Side-chain substitutions in a minibinder against a bacterial DUF4031 protein

The site on this bacterial DUF4031 domain-containing protein posed a problem of mixed chemistry: tryptophans and aliphatic side chains lay among arginines, histidines and acids. Covering nonpolar surface is generally favorable, but stripping water from a charge is costly unless a partner replaces it. None of the binders here was made or assayed, so all structures and binding effects are predictions.

Target sequence: MAVLIDPPRWPAWGTVFAHLVSDVSLDELHAFASANGVPRAAFDLDHYDVPERLYDALVAAGAEPVRETELIRRLIASGLRVRAVDRR

Starting 66-residue binder: HKLVYKYYDPENGDLFIYLYDLETGKTTLIFQVNLSDGEGDSEEELEEIIEYFFESAERLMNLEQQ

Structure prediction before any mutation:
Amino acid sequence: MAVLIDPPRWPAWGTVFAHLVSDVSLDELHAFASANGVPRAAFDLDHYDVPERLYDALVAAGAEPVRETELIRRLIASGLRVRAVDRR
Amino acid sequence: HKLVYKYYDPENGDLFIYLYDLETGKTTLIFQVNLSDGEGDSEEELEEIIEYFFESAERLMNLEQQ
């Protein structure tokens, strides 16, 4: 089962961000993020926002690089996706 | 101050996400993706996928502007 990362494309703070998700569990995602220097403040319900500078290290640590569409389809299929209308 | 908006073209399955800068009047295409390679998507799943991409752009823009 996998931690997934898509290409960094979302502009903010002078760089671009990718999404880091798990298709297994949030516990897996949090453990992976913590072990690899991704701050918990970057977490948004079902993913971490990670900057481009961390992309290579995260892939080297085991994040599976996938296209943006594959990432979201796998996240939905895992049951971990949190829609904006479902936020509390 | 900036706004995010989206356009989805159902004829070819392209989703476009733009950033509009209210101070300069500039529009920038920040993301484009074709969704047709997910053949078999239900209308509900397609809407959820489009929502995901829009939320991705909007979330970071809103945080940056805080």

Each candidate was compared with the parent sequence, the best design up to that point. Substituted residues belong to the binder, and their contact partners to the target.

The first candidate combined Tyr52Phe, Ser56Thr and Glu64Gln in the binder's helix. Tyr52 had hydrogen-bonded to target Asp6 and His19, Ser56 to His19, and Glu64 to the Trp13 backbone. Predicted affinity increased, and all three were kept. Phe52 gave up its hydrogen bonds but added His47 and Leu75 to its packing partners, Thr56 added packing against His19, and Gln64 preserved the old contacts. Better nonpolar packing was a plausible cause, although no substitution was isolated.

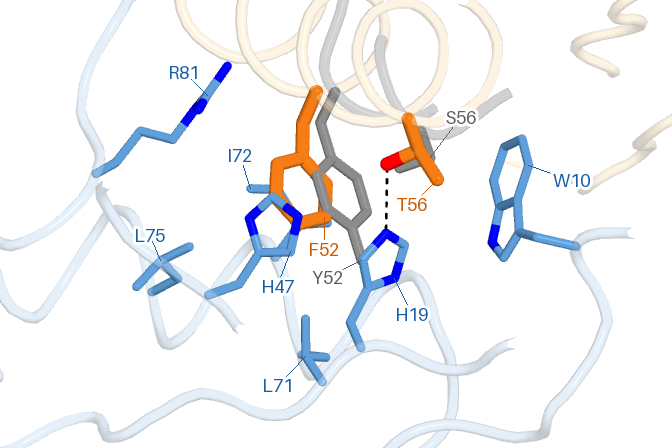
Tyr52Phe and Ser56Thr near target Trp10, His19 and Leu71, with old side chains gray, new ones orange and target residues blue. Throughout, dashed lines are the polar contacts of just the one model drawn; only those that persist from model to model count as bonds in the text.

Glu45Gln and Glu55Asp altered a residue that grazed target Arg73 and Ile76 and another that paired with Arg81 and Arg87. Predicted affinity was essentially unchanged, and the parent sequence stayed. Asp55 retained only the Arg81 salt bridge, suggesting that the Arg87 pairing contributed little.

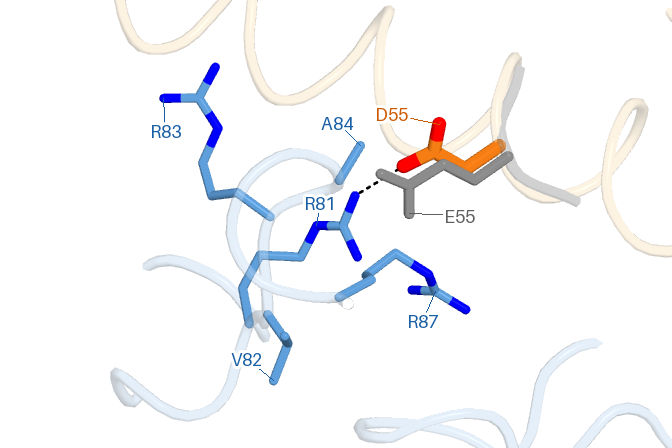
Glu55Asp beside target Arg81, Ala84 and Arg87.

Glu48Tyr, Phe52Glu and Ala57Ile came next. Glu48 had rested against target Ile76, Arg81 and Arg83, Phe52 in the pocket around Leu71, and Ala57 against Trp10. The candidate ranked far lower, and no reliable complex emerged. Burying a carboxylate at position 52 was a likely penalty, though either larger side chain could also have interfered.

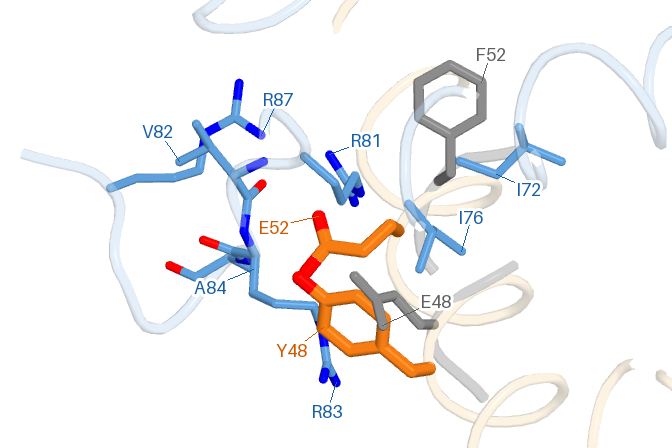
Phe52Glu and Glu48Tyr overlaid on the parent's pose, near target Ile72, Ile76 and Arg81.

Asp41Glu lengthened a loop residue paired with target Arg73, while Phe53Ser removed a helix ring touching Trp10, Glu68 and Ile72. Predicted affinity decreased sharply. Ser53 reached only Trp10, Glu41 had no lasting partner, and binder Leu35 and Asp37 also lost Arg73. A packing void and a loosened loop may both have contributed.

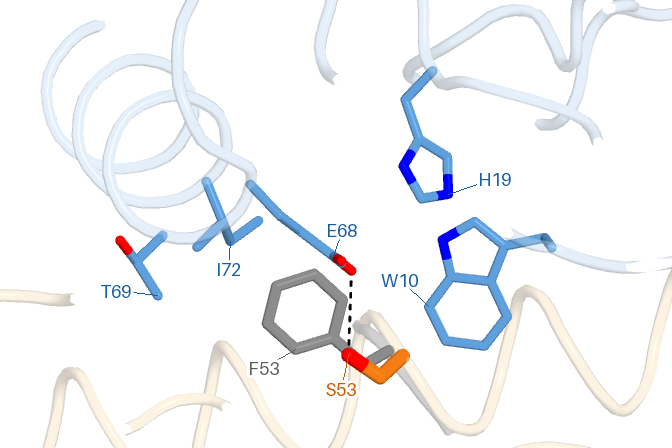
Phe53Ser among target Trp10, Glu68 and Ile72.

Val33Thr changed a strand residue that skimmed target Thr69, and Glu48Met replaced the acid lying against Ile76, Arg81 and Arg83. This was a better predicted binder and became the parent sequence. Thr33 hydrogen-bonded to Glu68, while Met48 kept the same neighbors. The new bond may have helped, as may methionine's suitability for isoleucine and the aliphatic stems of arginines.

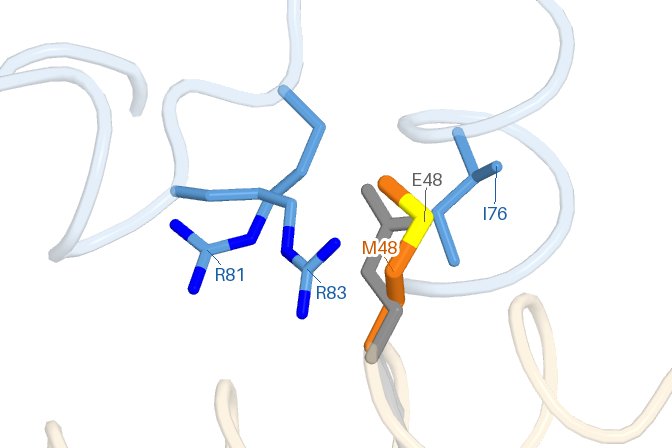
Glu48Met against target Ile76, Arg81 and Arg83.

The reversal Met48Glu, at that same patch, was paired with Leu60Phe, where leucine had touched target Trp10 and Ala12. The candidate ranked lower. Phe60 added Phe17 and Asp49, but Glu48 lost Arg81, and binder Ile17 and Ile30 lost Trp10 and Pro11, respectively. The losses apparently outweighed the added packing.

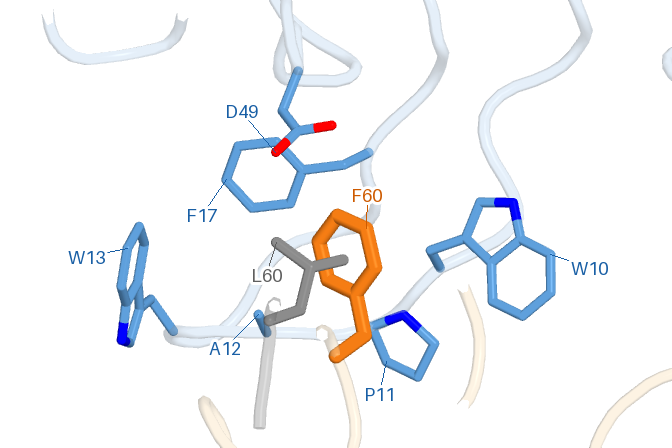
Leu60Phe near target Trp10, Ala12, Phe17 and Asp49.

Ile30Asp, Leu35Gln and Gly38Trp affected a strand and the following loop. Ile30 had covered target Pro11, Leu35 had made a backbone hydrogen bond with Arg73, and Gly38 had brushed that arginine. Predicted affinity decreased greatly, leaving the binding mode uncertain. A charge against proline, or bulk in place of a flexible glycine, could have been responsible.

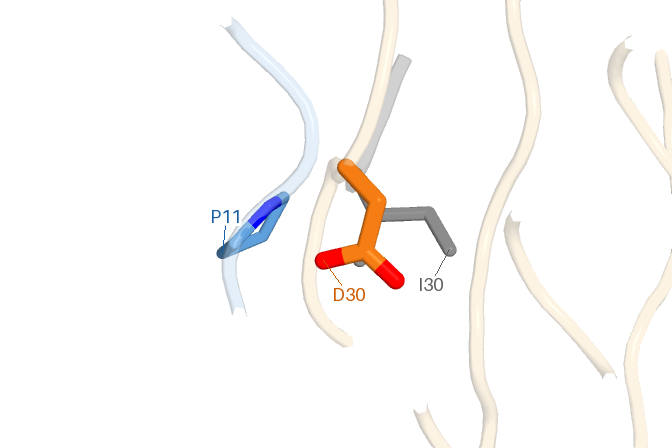
Ile30Asp beside target Pro11.

Another candidate carried Thr33Ser, Glu45Ile, Glu47Asp and Leu60Gln. Thr33 had bonded to target Glu68, Glu45 had been peripheral, Glu47 had paired with Arg83, and Leu60 had met Trp10 and Ala12. It was a much poorer predicted binder. Ser33 kept its bond and added one to Arg67, but Asp47 lost its partner and Gln60 lost Ala12. The shortened acid and the polar amide on a nonpolar patch were the likelier causes.

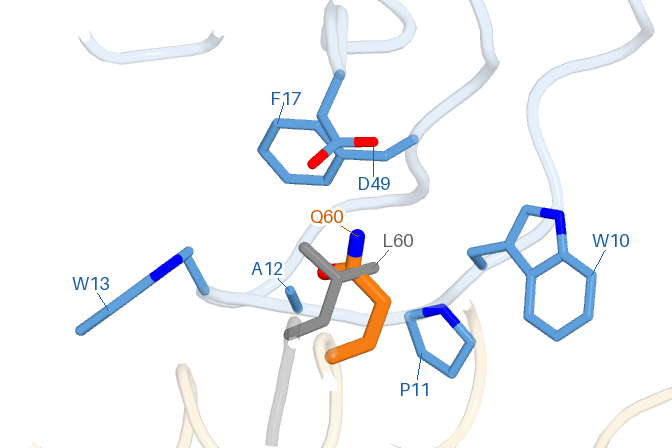
Leu60Gln near target Trp10, Ala12 and Trp13.

Gln32Trp, Met48Asp, Phe53Arg and Arg59Asn were introduced together. Gln32 had made a backbone hydrogen bond with target Arg9, Met48 and Phe53 had covered Ile76 and Ile72, and Arg59 had bridged to Asp44 and Asp49. The candidate ranked far lower and could not be placed with confidence. Charging two packing residues while removing salt bridges probably compounded the damage.

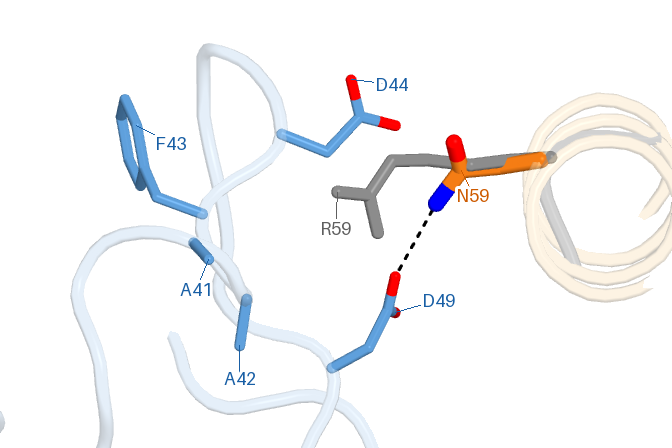
Arg59Asn near target Ala41, Asp44 and Asp49.

Gly38Asn and Gln64Arg changed the glycine near target Arg73 and the glutamine bonded to the Trp13 backbone. A large decrease in predicted affinity followed. Arg64 still touched Ala12 and Trp13 but lacked the hydrogen bond, and salt bridges to Arg83 and Arg87 disappeared elsewhere. These modest changes did not readily explain so large an effect.

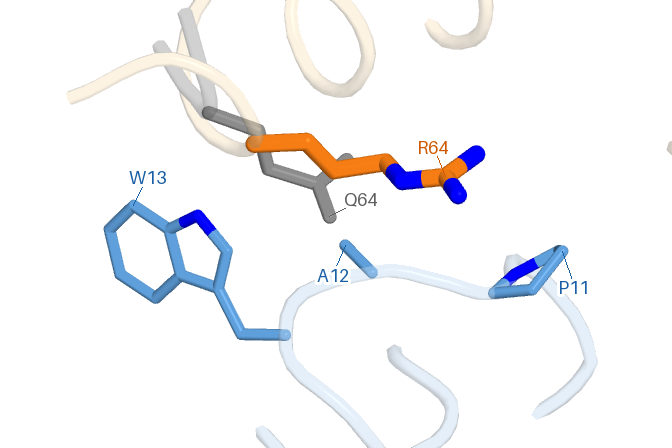
Gln64Arg beside target Pro11, Ala12 and Trp13.

Leu35Phe, Asp37Leu and Ile49Val each replaced a partner of target Arg73; Asp37 had also engaged Arg67 and Thr69. The result was a far poorer predicted binder. Phe35 lay against Thr69, Leu37 had no persistent contact, and Val49 kept only Ile72. Dismantling the network around Arg73 was the probable cost.

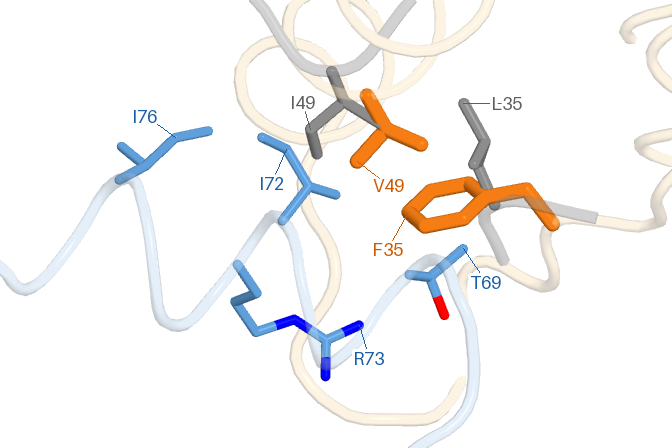
Ile49Val and Leu35Phe near target Thr69, Ile72 and Arg73.

Asp41Gln, Ile49Trp, Glu51Asp and Gln64Ile followed. Asp41 had paired with target Arg73, Ile49 had touched Ile72 and Arg73, Glu51 had paired with Arg81 and Arg83, and Gln64 had bonded to Trp13. Predicted affinity decreased steeply. Trp49 added Thr69, but those salt bridges and the Trp13 bond vanished, so extra packing seemingly could not replace the polar contacts.

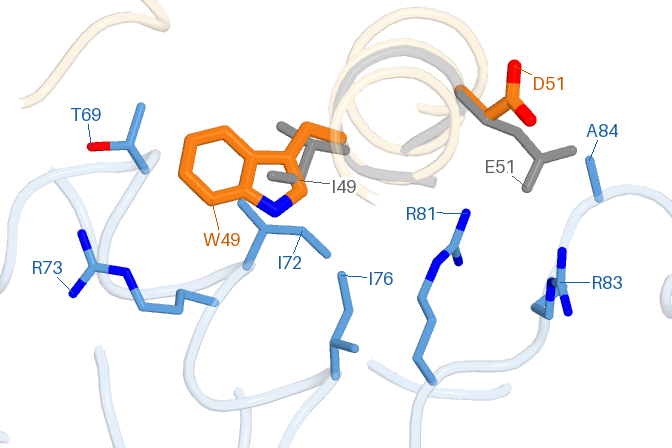
Ile49Trp and Glu51Asp near target Ile72, Arg73, Arg81 and Arg83.

Phe31Asp, Leu35Phe, Ile49Asn and Gln64Phe replaced a strand ring lying against target Arg9, Trp10 and Glu68, two partners of Arg73, and the amide bonded to Trp13. This candidate ranked much lower, with no dependable arrangement on the target. Polar groups at packing positions 31 and 49 were one plausible cause.

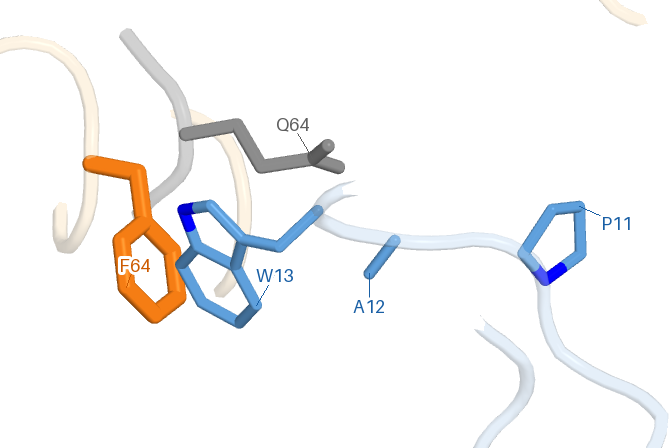
Gln64Phe superimposed on the parent's pose, beside target Pro11, Ala12 and Trp13.

Glu44Asp, Glu45Thr and Ala57Gly then accompanied Leu60Phe. Glu44 had paired with target Arg83, Glu45 had lain at the interface edge, and Ala57 and Leu60 had both touched Trp10. Predicted affinity increased, and all four entered the parent sequence. Binder Asp44 lost the salt bridge and Gly57 scarcely reached Trp10, but Phe60 contacted Trp10, Ala12, Trp13, Phe17 and Asp49. Because Leu60Phe had earlier appeared in a lower-ranked candidate, context probably mattered: here Met48 remained, and glycine may have made room.

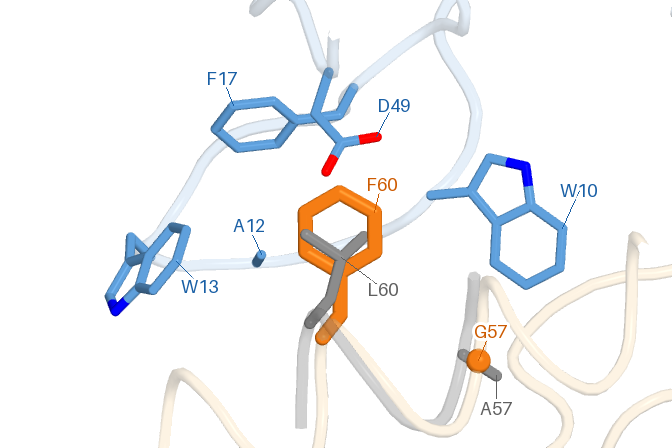
Leu60Phe and Ala57Gly near target Trp10, Trp13 and Phe17.

Met48Glu, Phe52Tyr and Gly57Ala restored starting residues at positions facing target Ile76, the Leu71 pocket and Trp10, respectively. The candidate was a poorer predicted binder. Ala57 regained Trp10, while Tyr52 bonded to His19 but lost Leu71, and binder Thr56 lost its His19 bond. This was consistent with a preference for nonpolar residues at 48 and 52, without separating their effects.

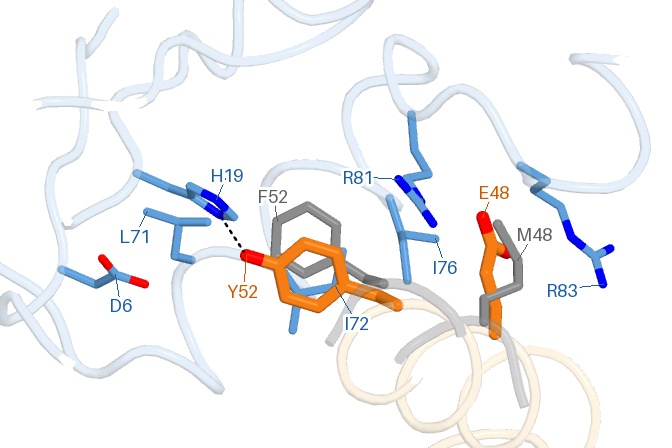
Phe52Tyr and Met48Glu near target His19, Leu71, Ile76 and Arg83.

Asn34Asp, Gly38Lys, Phe52Leu and Glu55Leu were combined. Asn34 had made a backbone hydrogen bond with target Arg67, Gly38 had bordered Arg73, Phe52 had occupied its pocket, and Glu55 had engaged Arg81 and Ala84. Predicted affinity decreased markedly, and no trustworthy complex was obtained. An underfilled pocket, a lost salt bridge and lysine beside arginine were all possible reasons.

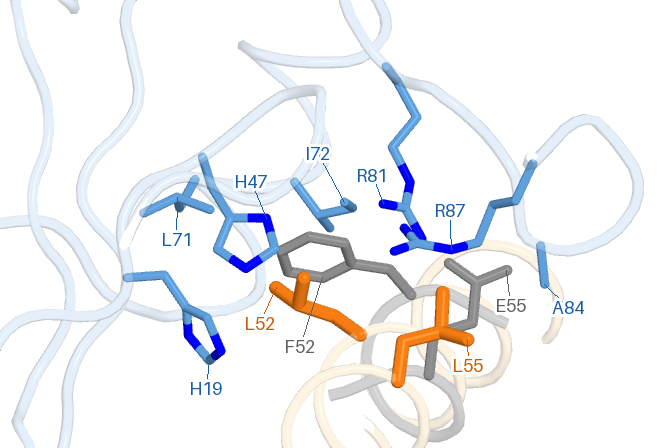
Phe52Leu and Glu55Leu near target His19, Leu71, Arg81 and Ala84.

Asp37Glu, Glu51Leu, Phe53Asn and Thr56Ser altered two acids that between them paired with target Arg67, Arg73 and Arg83, and two residues lying against Trp10. The candidate ranked far lower, its position on the target unresolved. Loss of the Phe53 ring likely contributed, since every candidate lacking it fared badly, although none changed it alone.

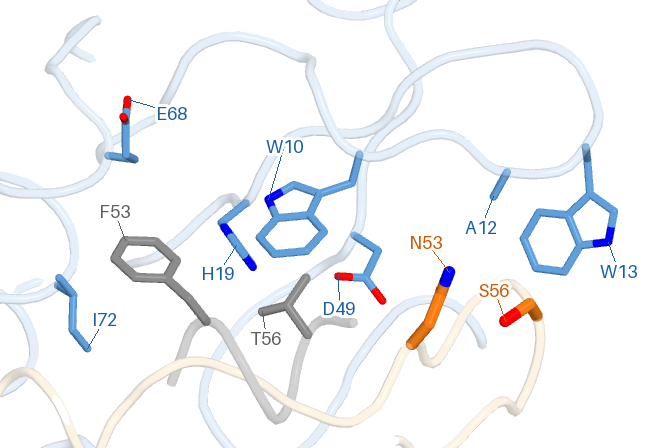
Phe53Asn and Thr56Ser overlaid on the parent's pose, near target Trp10, His19 and Ile72.

The best design overall carried Val33Thr, Glu44Asp, Glu45Thr, Glu48Met, Tyr52Phe, Ser56Thr, Ala57Gly, Leu60Phe and Glu64Gln. It was a far better predicted binder than the starting design, with a confidently modelled interface.

Its sequence: HKLVYKYYDPENGDLFIYLYDLETGKTTLIFQTNLSDGEGDSEDTLEMIIEFFFETGERFMNLQQQ

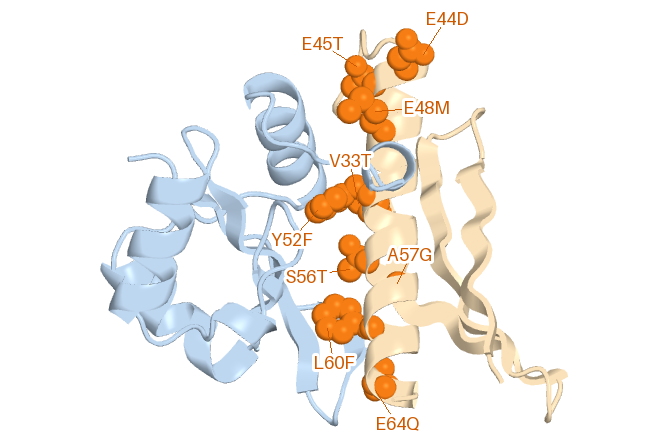
The whole final complex, with the target pale blue, the binder pale orange and side chains that differ from the start as orange spheres.

For this target, the predictions favored a largely nonpolar helix face on the binder: methionine at 48, isoleucine at 49 and phenylalanines at 52 and 53, together covering target Trp10, Leu71, Ile72 and Ile76. Threonine at 56 met His19, and phenylalanine at 60, in a design with glycine at 57, spanned the target's aromatic patch. Binder Ile30 and Phe31 extended the packing from a strand.

Around this core, the predictions favored binder acids at 37, 41, 51 and 55 facing target arginines, arginine at 59 facing target aspartates, and hydrogen-bonding side chains such as Thr33 and Gln64. They disfavored combinations that put charges or small polar groups in the core, replaced binder Gly38, or traded the surrounding salt bridges for hydrophobic bulk.